A tryptophan on a helix, flanked by leucines and a proline from a nearby loop, marks one side of this site on a PIN domain-containing protein from unclassified Acidobacteriota. Beside it lie exposed strand edges and a long C-terminal loop. The binder is a 64-residue minibinder. Nothing here is measured: structures and binding effects alike are computational predictions.

Target sequence: MADASGGARGGNLCHEIYGLAAISLWEVAKKVRLEKLLLPKDLPGWFADALAPTIEVLPMTAQVVTDAMRLPEFPNRDPADELIVASARVHKLILVTTDAKLKDYHHARVHYFKPALRAKRT

Starting binder: ERYIINAADDDDDTVVSFRPKPDDGKYLSFEIYDIKNGEIWRTYVSEDNPDDVKDEFIGTYKIQ

Structure prediction before any mutation:
Amino acid sequence: MADASGGARGGNLCHEIYGLAAISLWEVAKKVRLEKLLLPKDLPGWFADALAPTIEVLPMTAQVVTDAMRLPEFPNRDPADELIVASARVHKLILVTTDAKLKDYHHARVHYFKPALRAKRT
Amino acid sequence: ERYIINAADDDDDTVVSFRPKPDDGKYLSFEIYDIKNGEIWRTYVSEDNPDDVKDEFIGTYKIQ
């Protein structure tokens, strides 16, 4: 009966919950405004689709900002990259990224991959 | 293991989507926007082997 602590089968079978640093929303919006990224629908509609129940937006807390400012040997000074990596570190998450600048950053847990579509088109 | 995604990657003019899709638990799955070609792909990357990457074409959209 109350062994449902493992949840209904539908609840646990369908979803993984992913973190997303709040700064990433700004990055997407900025690229759209600068016309460097075209989306198939307007920004509010796209965000509504993209932030479906499988995304947890992680706030920019004092702890995250503090860690971002002290990242050891960080390969660039892009504030968004610093905040994203710090969010991963503070929350003990694995950062999934296609950004090659981060693939060898050993002070965070990084799952780097190269999208096959870019590799195979040439 | 819990993951955080990097949604806006500049190196190759590729944007990794936040729209993960449920899977059998072997692959992480995202929509990727290839802005140079105006294409949307769904990419699957193995949790255990980052060299194990598979793509499915979703569609095209307008590009400038």

At the outset, the binder's first strand pairs with the target's backbone at G19, I94 and V96. Binder Y33 lies against that tryptophan, target W46, and binder F30 against target V96 and F113.

The first design carries E1Q and D55S, and its predicted affinity improves. Binder position 1 gives up its packing on target I94 and a salt bridge to R109. On the fifth strand, serine loses the aspartate's hydrogen bonds to the backbone of target A116 and L117. These losses do not explain the gain, but the pair becomes part of the working design.

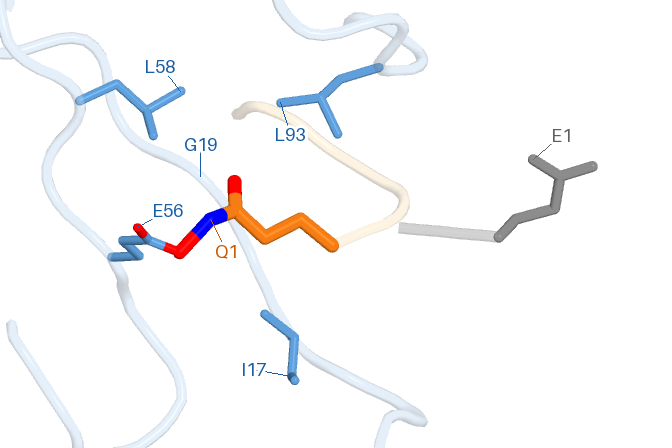
E1Q near target I17, G19 and L93, with the old binder laid onto the new pose; the old side chain is gray, the new one orange and target residues blue. Here and below, any dashes link polar atoms that lie close in one sampled model; only those that persist from model to model count as bonds in the text.

With F30M and S46Q, the binder is predicted to bind far less tightly than the working design. On the third strand, methionine keeps target F113 but loses V96, while position 46 loses its backbone hydrogen bond to target H111. A flexible chain may be a poor stand-in for a ring that spans both hydrophobic residues.

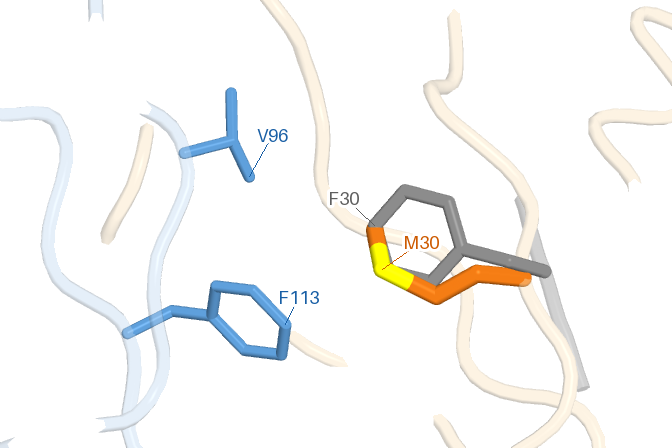
F30M beside target V96 and F113.

D23H with S55M makes a far worse binder in the model. The loop histidine finds no lasting partner. Methionine packs on target P115, A116 and L117, which serine hardly reaches, while binder L28 slips off target V96. Extra contact with the C-terminal loop is evidently no guarantee of a gain.

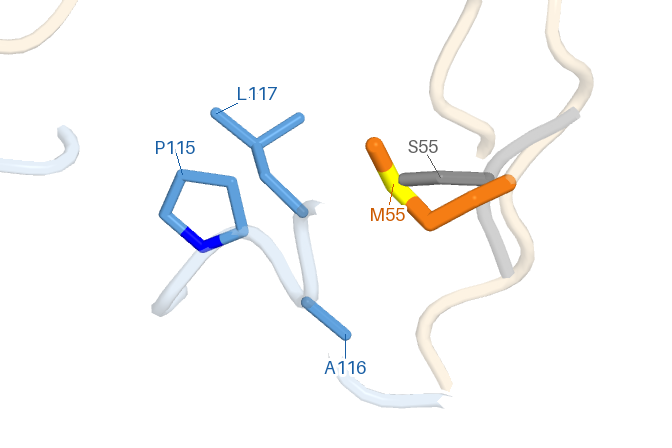
S55M beside target P115, A116 and L117.

The variant with T14Y, F18P and I35T is expected to bind more strongly. On the second strand, tyrosine reaches target P115 and L117, where threonine had no steady contact. Proline withdraws from the phenylalanine's hydrophobic patch, including target L20, W46 and F47, and rests on Y18 and I55. T35 keeps the contact with target L37. The new ring or a better-seated strand could account for the gain, and all three substitutions carry forward.

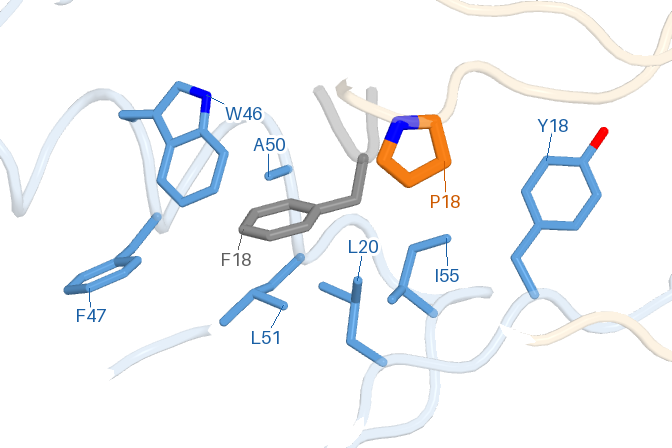
F18P among target Y18, L20, W46, F47 and I55.

Predicted affinity falls sharply for Y3E, L28I and V45A. Glutamate on the first strand loses the tyrosine's packing on target I94 and its backbone pairing with I17. Binder I28 adds target V96, and A45 still touches F113. The likeliest cost is a charge placed on the greasy surface that the ring covered.

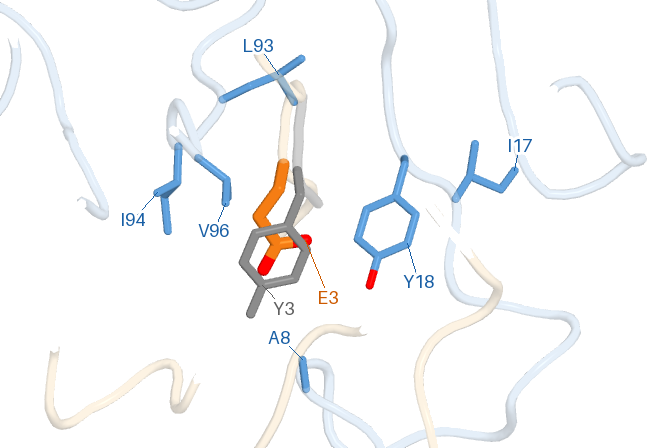
Y3E beside target I17, Y18, I94 and V96.

A design with P18F and Y33F is modelled as binding less tightly. The restored phenylalanine touches only target I55, without recovering its old patch. Binder F33 keeps target P40 and W46 but loses L39, and binder Y61 loses a hydrogen bond to the backbone of target L38. Either substitution could be responsible.

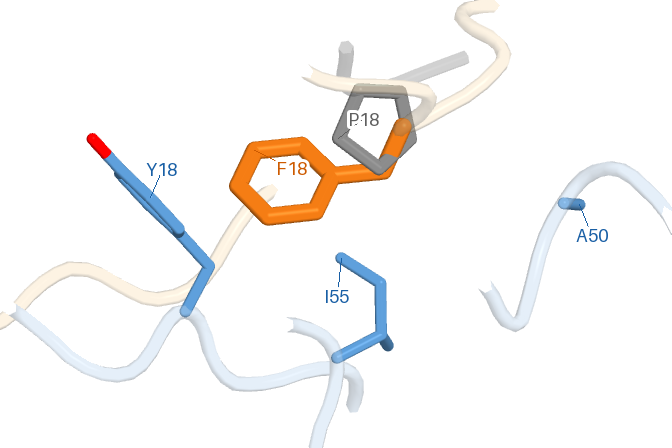
P18F near target Y18, A50 and I55.

Pairing I4F with P18F gives a worse predicted binder. F4 preserves the backbone pairing and adds target L20 and I84 to an already extensive hydrophobic contact. Binder F18 touches target L20 and I55 but leaves Y18. Both designs that restore this phenylalanine lose ground, which suggests proline suits the position, although crowding at position 4 is also possible.

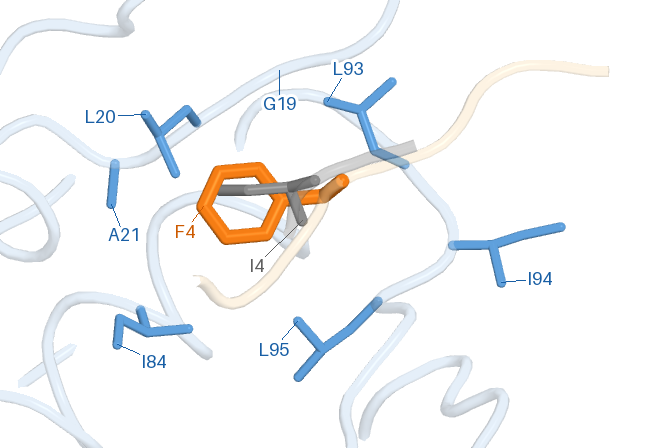
I4F among target G19, L20, A21, I84, L93 and L95.

Computed binding is weaker with A8Y, D10Y and S55E. In the binder's acidic loop, Y8 hydrogen-bonds to target K31, while Y10 packs on K101 and removes a charge near target D78 and D81. Binder E55 packs along the C-terminal loop and hydrogen-bonds to its backbone. All of this looks favorable, so the contacts leave the loss unexplained.

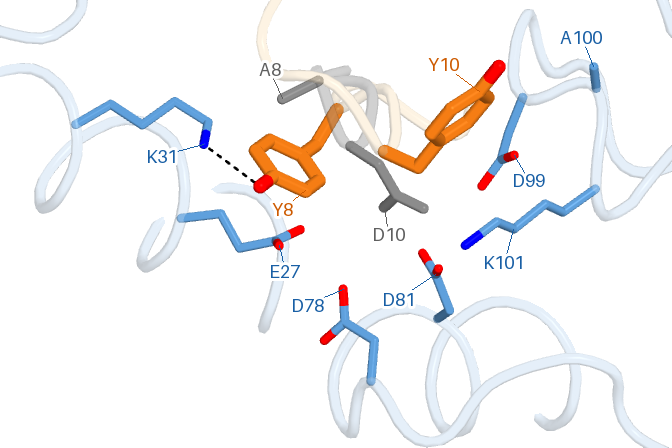
D10Y and A8Y near target K31, D78, D81 and K101.

D9V and E47W leave predicted affinity about where it is. Valine keeps the backbone hydrogen bond to target K31, which needs no particular side chain, but drops the contact with D99. The loop tryptophan gains target I94, V96 and H111, as binder I5 loses V96. These changes may offset each other, and neither substitution is kept.

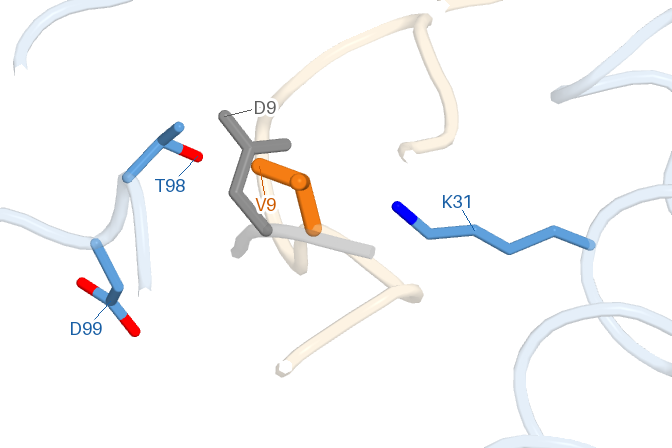
D9V near target K31, T98 and D99.

The Y3D and F30I variant is expected to bind much less tightly. Aspartate loses the backbone pairing with target I17 and G19 and the packing on Y18, I94 and V96, touching L93 instead. Binder I30, like methionine, holds F113 but not V96. Both aromatic covers of target V96 are gone, a plausible reason for so large a drop.

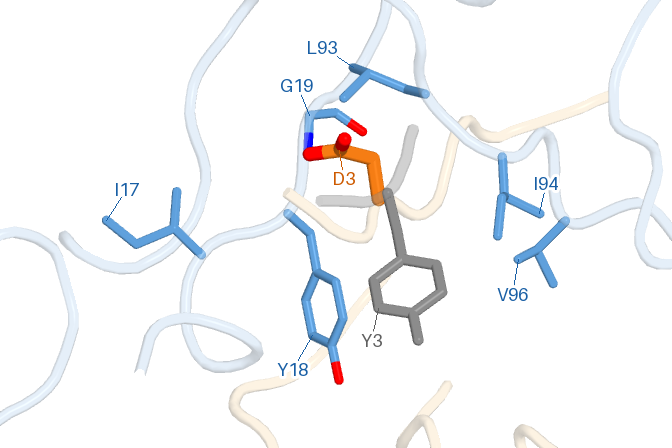
Y3D near target I17, Y18, G19, L93 and V96.

G38L with I63K yields a better binder by prediction. Leucine on the fourth strand packs on the target's own L38, where glycine had no steady contact. Binder K63 still touches that leucine, probably through its aliphatic stem, and binder Q64 gains target K41. Fuller burial of the target's loop leucine is a reasonable inference, and both substitutions join the working design.

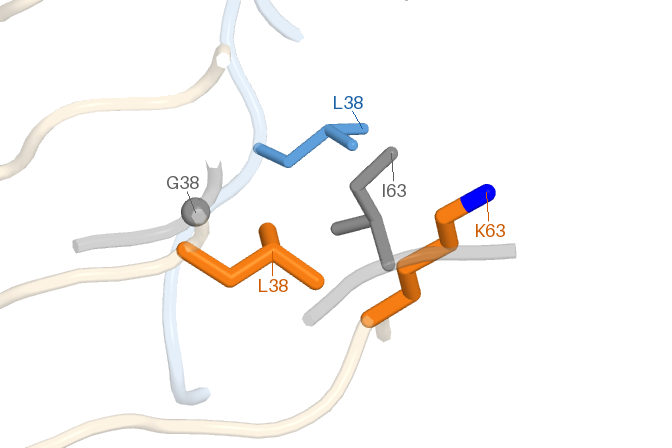
I63K and G38L around target L38.

With A8Y and E47I, the binder is predicted to hold the target less strongly. Tyrosine packs on target K31 and L37, but binder D9 and D12 lose their backbone hydrogen bonds to K31. I47 only grazes target H111, as glutamate did. The ring seems to displace the loop from the lysine.

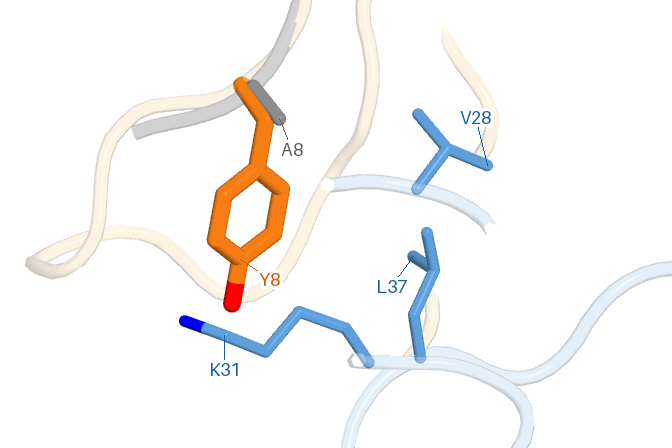
A8Y beside target V28, K31 and L37.

Modelled affinity is severely compromised by A8L, D13E and F30W. Leucine packs on target E27, V28, K31 and L37, while binder D9 loses its backbone bond to K31 and E13 finds no steady partner. Binder W30 keeps target V96 but loses F113. No replacement tried at position 30 touches both, which may be the common fault.

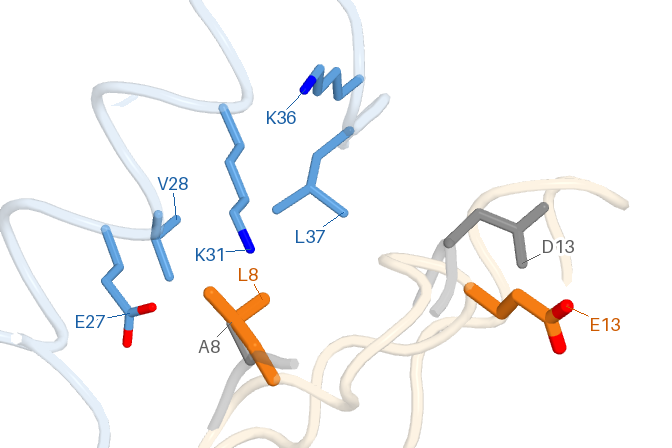
A8L and D13E near target E27, V28, K31, K36 and L37.

The V15L and S17K design is predicted to bind about as tightly as the working design. On the second strand, leucine keeps target W46 but loses L37, and lysine adds A50 to its contact with W46. Binder Y14 trades target T98 for L117. This face appears to tolerate some rearrangement, and the working design stays unchanged.

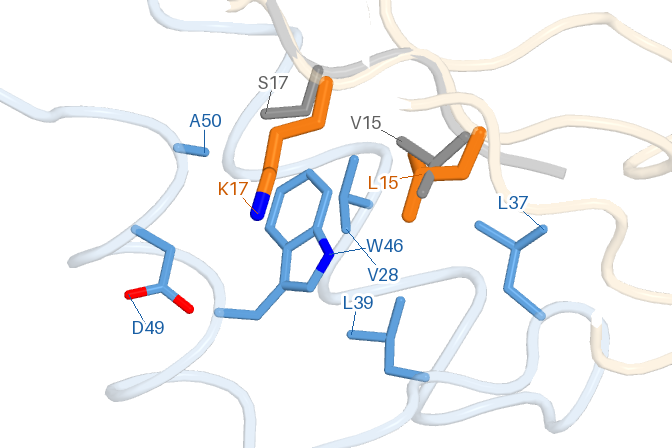
V15L and S17K near target L37, W46 and A50.

I5L, V15L and E47I together make a worse binder in the calculation. Each new side chain keeps its predecessor's partners, with binder L5 still on target Y18 and V96. Nearby, binder I4 loses target L58 and the acidic loop reshuffles its salt bridges. Losing a β-branched residue from the pairing strand may matter, but the contacts offer no clear cause.

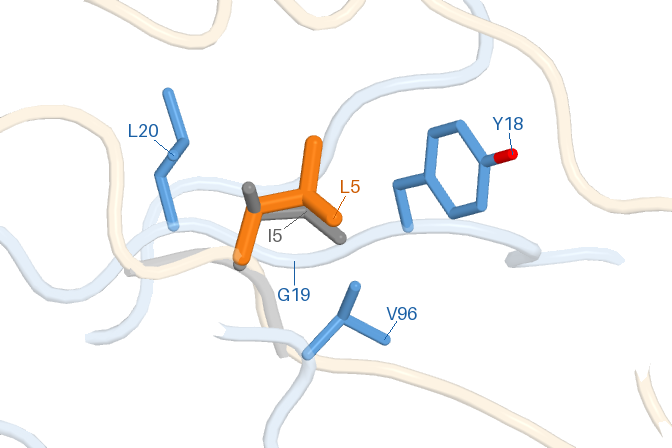
I5L beside target Y18, G19, L20 and V96.

For A8Y, D13G and V15L, predicted binding is far weaker. The model cannot place this binder reliably, so its contacts cannot be interpreted. Before the change, binder A8 and D13 only brush the target, and V15 packs on target L37 and W46. Bulk at position 8 and a flexible glycine may unsettle the loop, though that is conjecture.

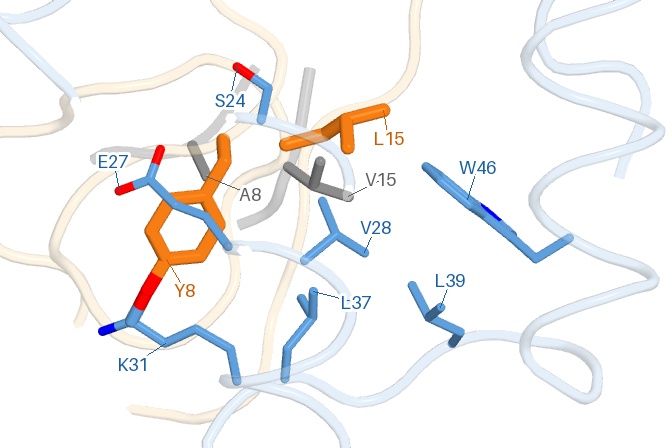
A8Y and V15L near target K31, L37 and W46, in an uncertain pose.

The best design overall carries E1Q, T14Y, F18P, I35T, G38L, D55S and I63K. It is predicted to bind far better than the start, with a confidently modelled interface.

Final binder: QRYIINAADDDDDYVVSPRPKPDDGKYLSFEIYDTKNLEIWRTYVSEDNPDDVKSEFIGTYKKQ

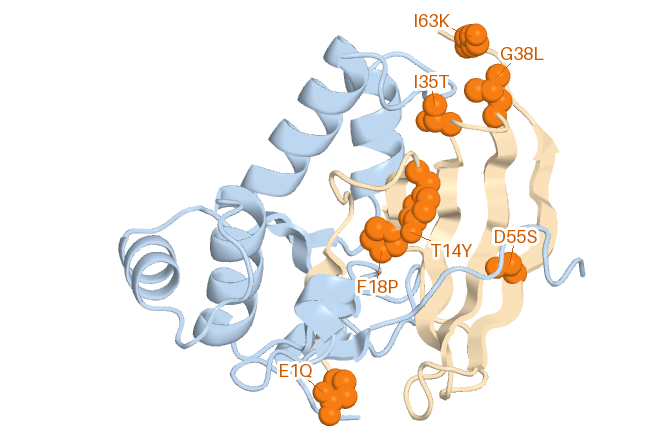
The final complex, with the target pale blue, the binder pale orange and side chains that differ from the start as orange spheres.

The predictions favor a binder whose first strand pairs with target I17, G19, I94 and V96. They favor tyrosine at binder position 3, isoleucines at 4 and 5, and a phenylalanine at 30 that spans target V96 and F113. On the other side, binder V15 and Y33 cover target W46, while L38, Y61 and K63 gather around the target's L38. Tyrosine at binder position 14, reaching target P115, and compact proline at 18 also belong to the favored set.

The predictions argue against acids at binder position 3, replacing F30, enlarging A8, and long side chains at 55. Since every substitution comes with others, these are patterns rather than isolated effects. Across them, keeping the strand pairing and its aromatic cover is a better guide to predicted affinity than simply adding contacts.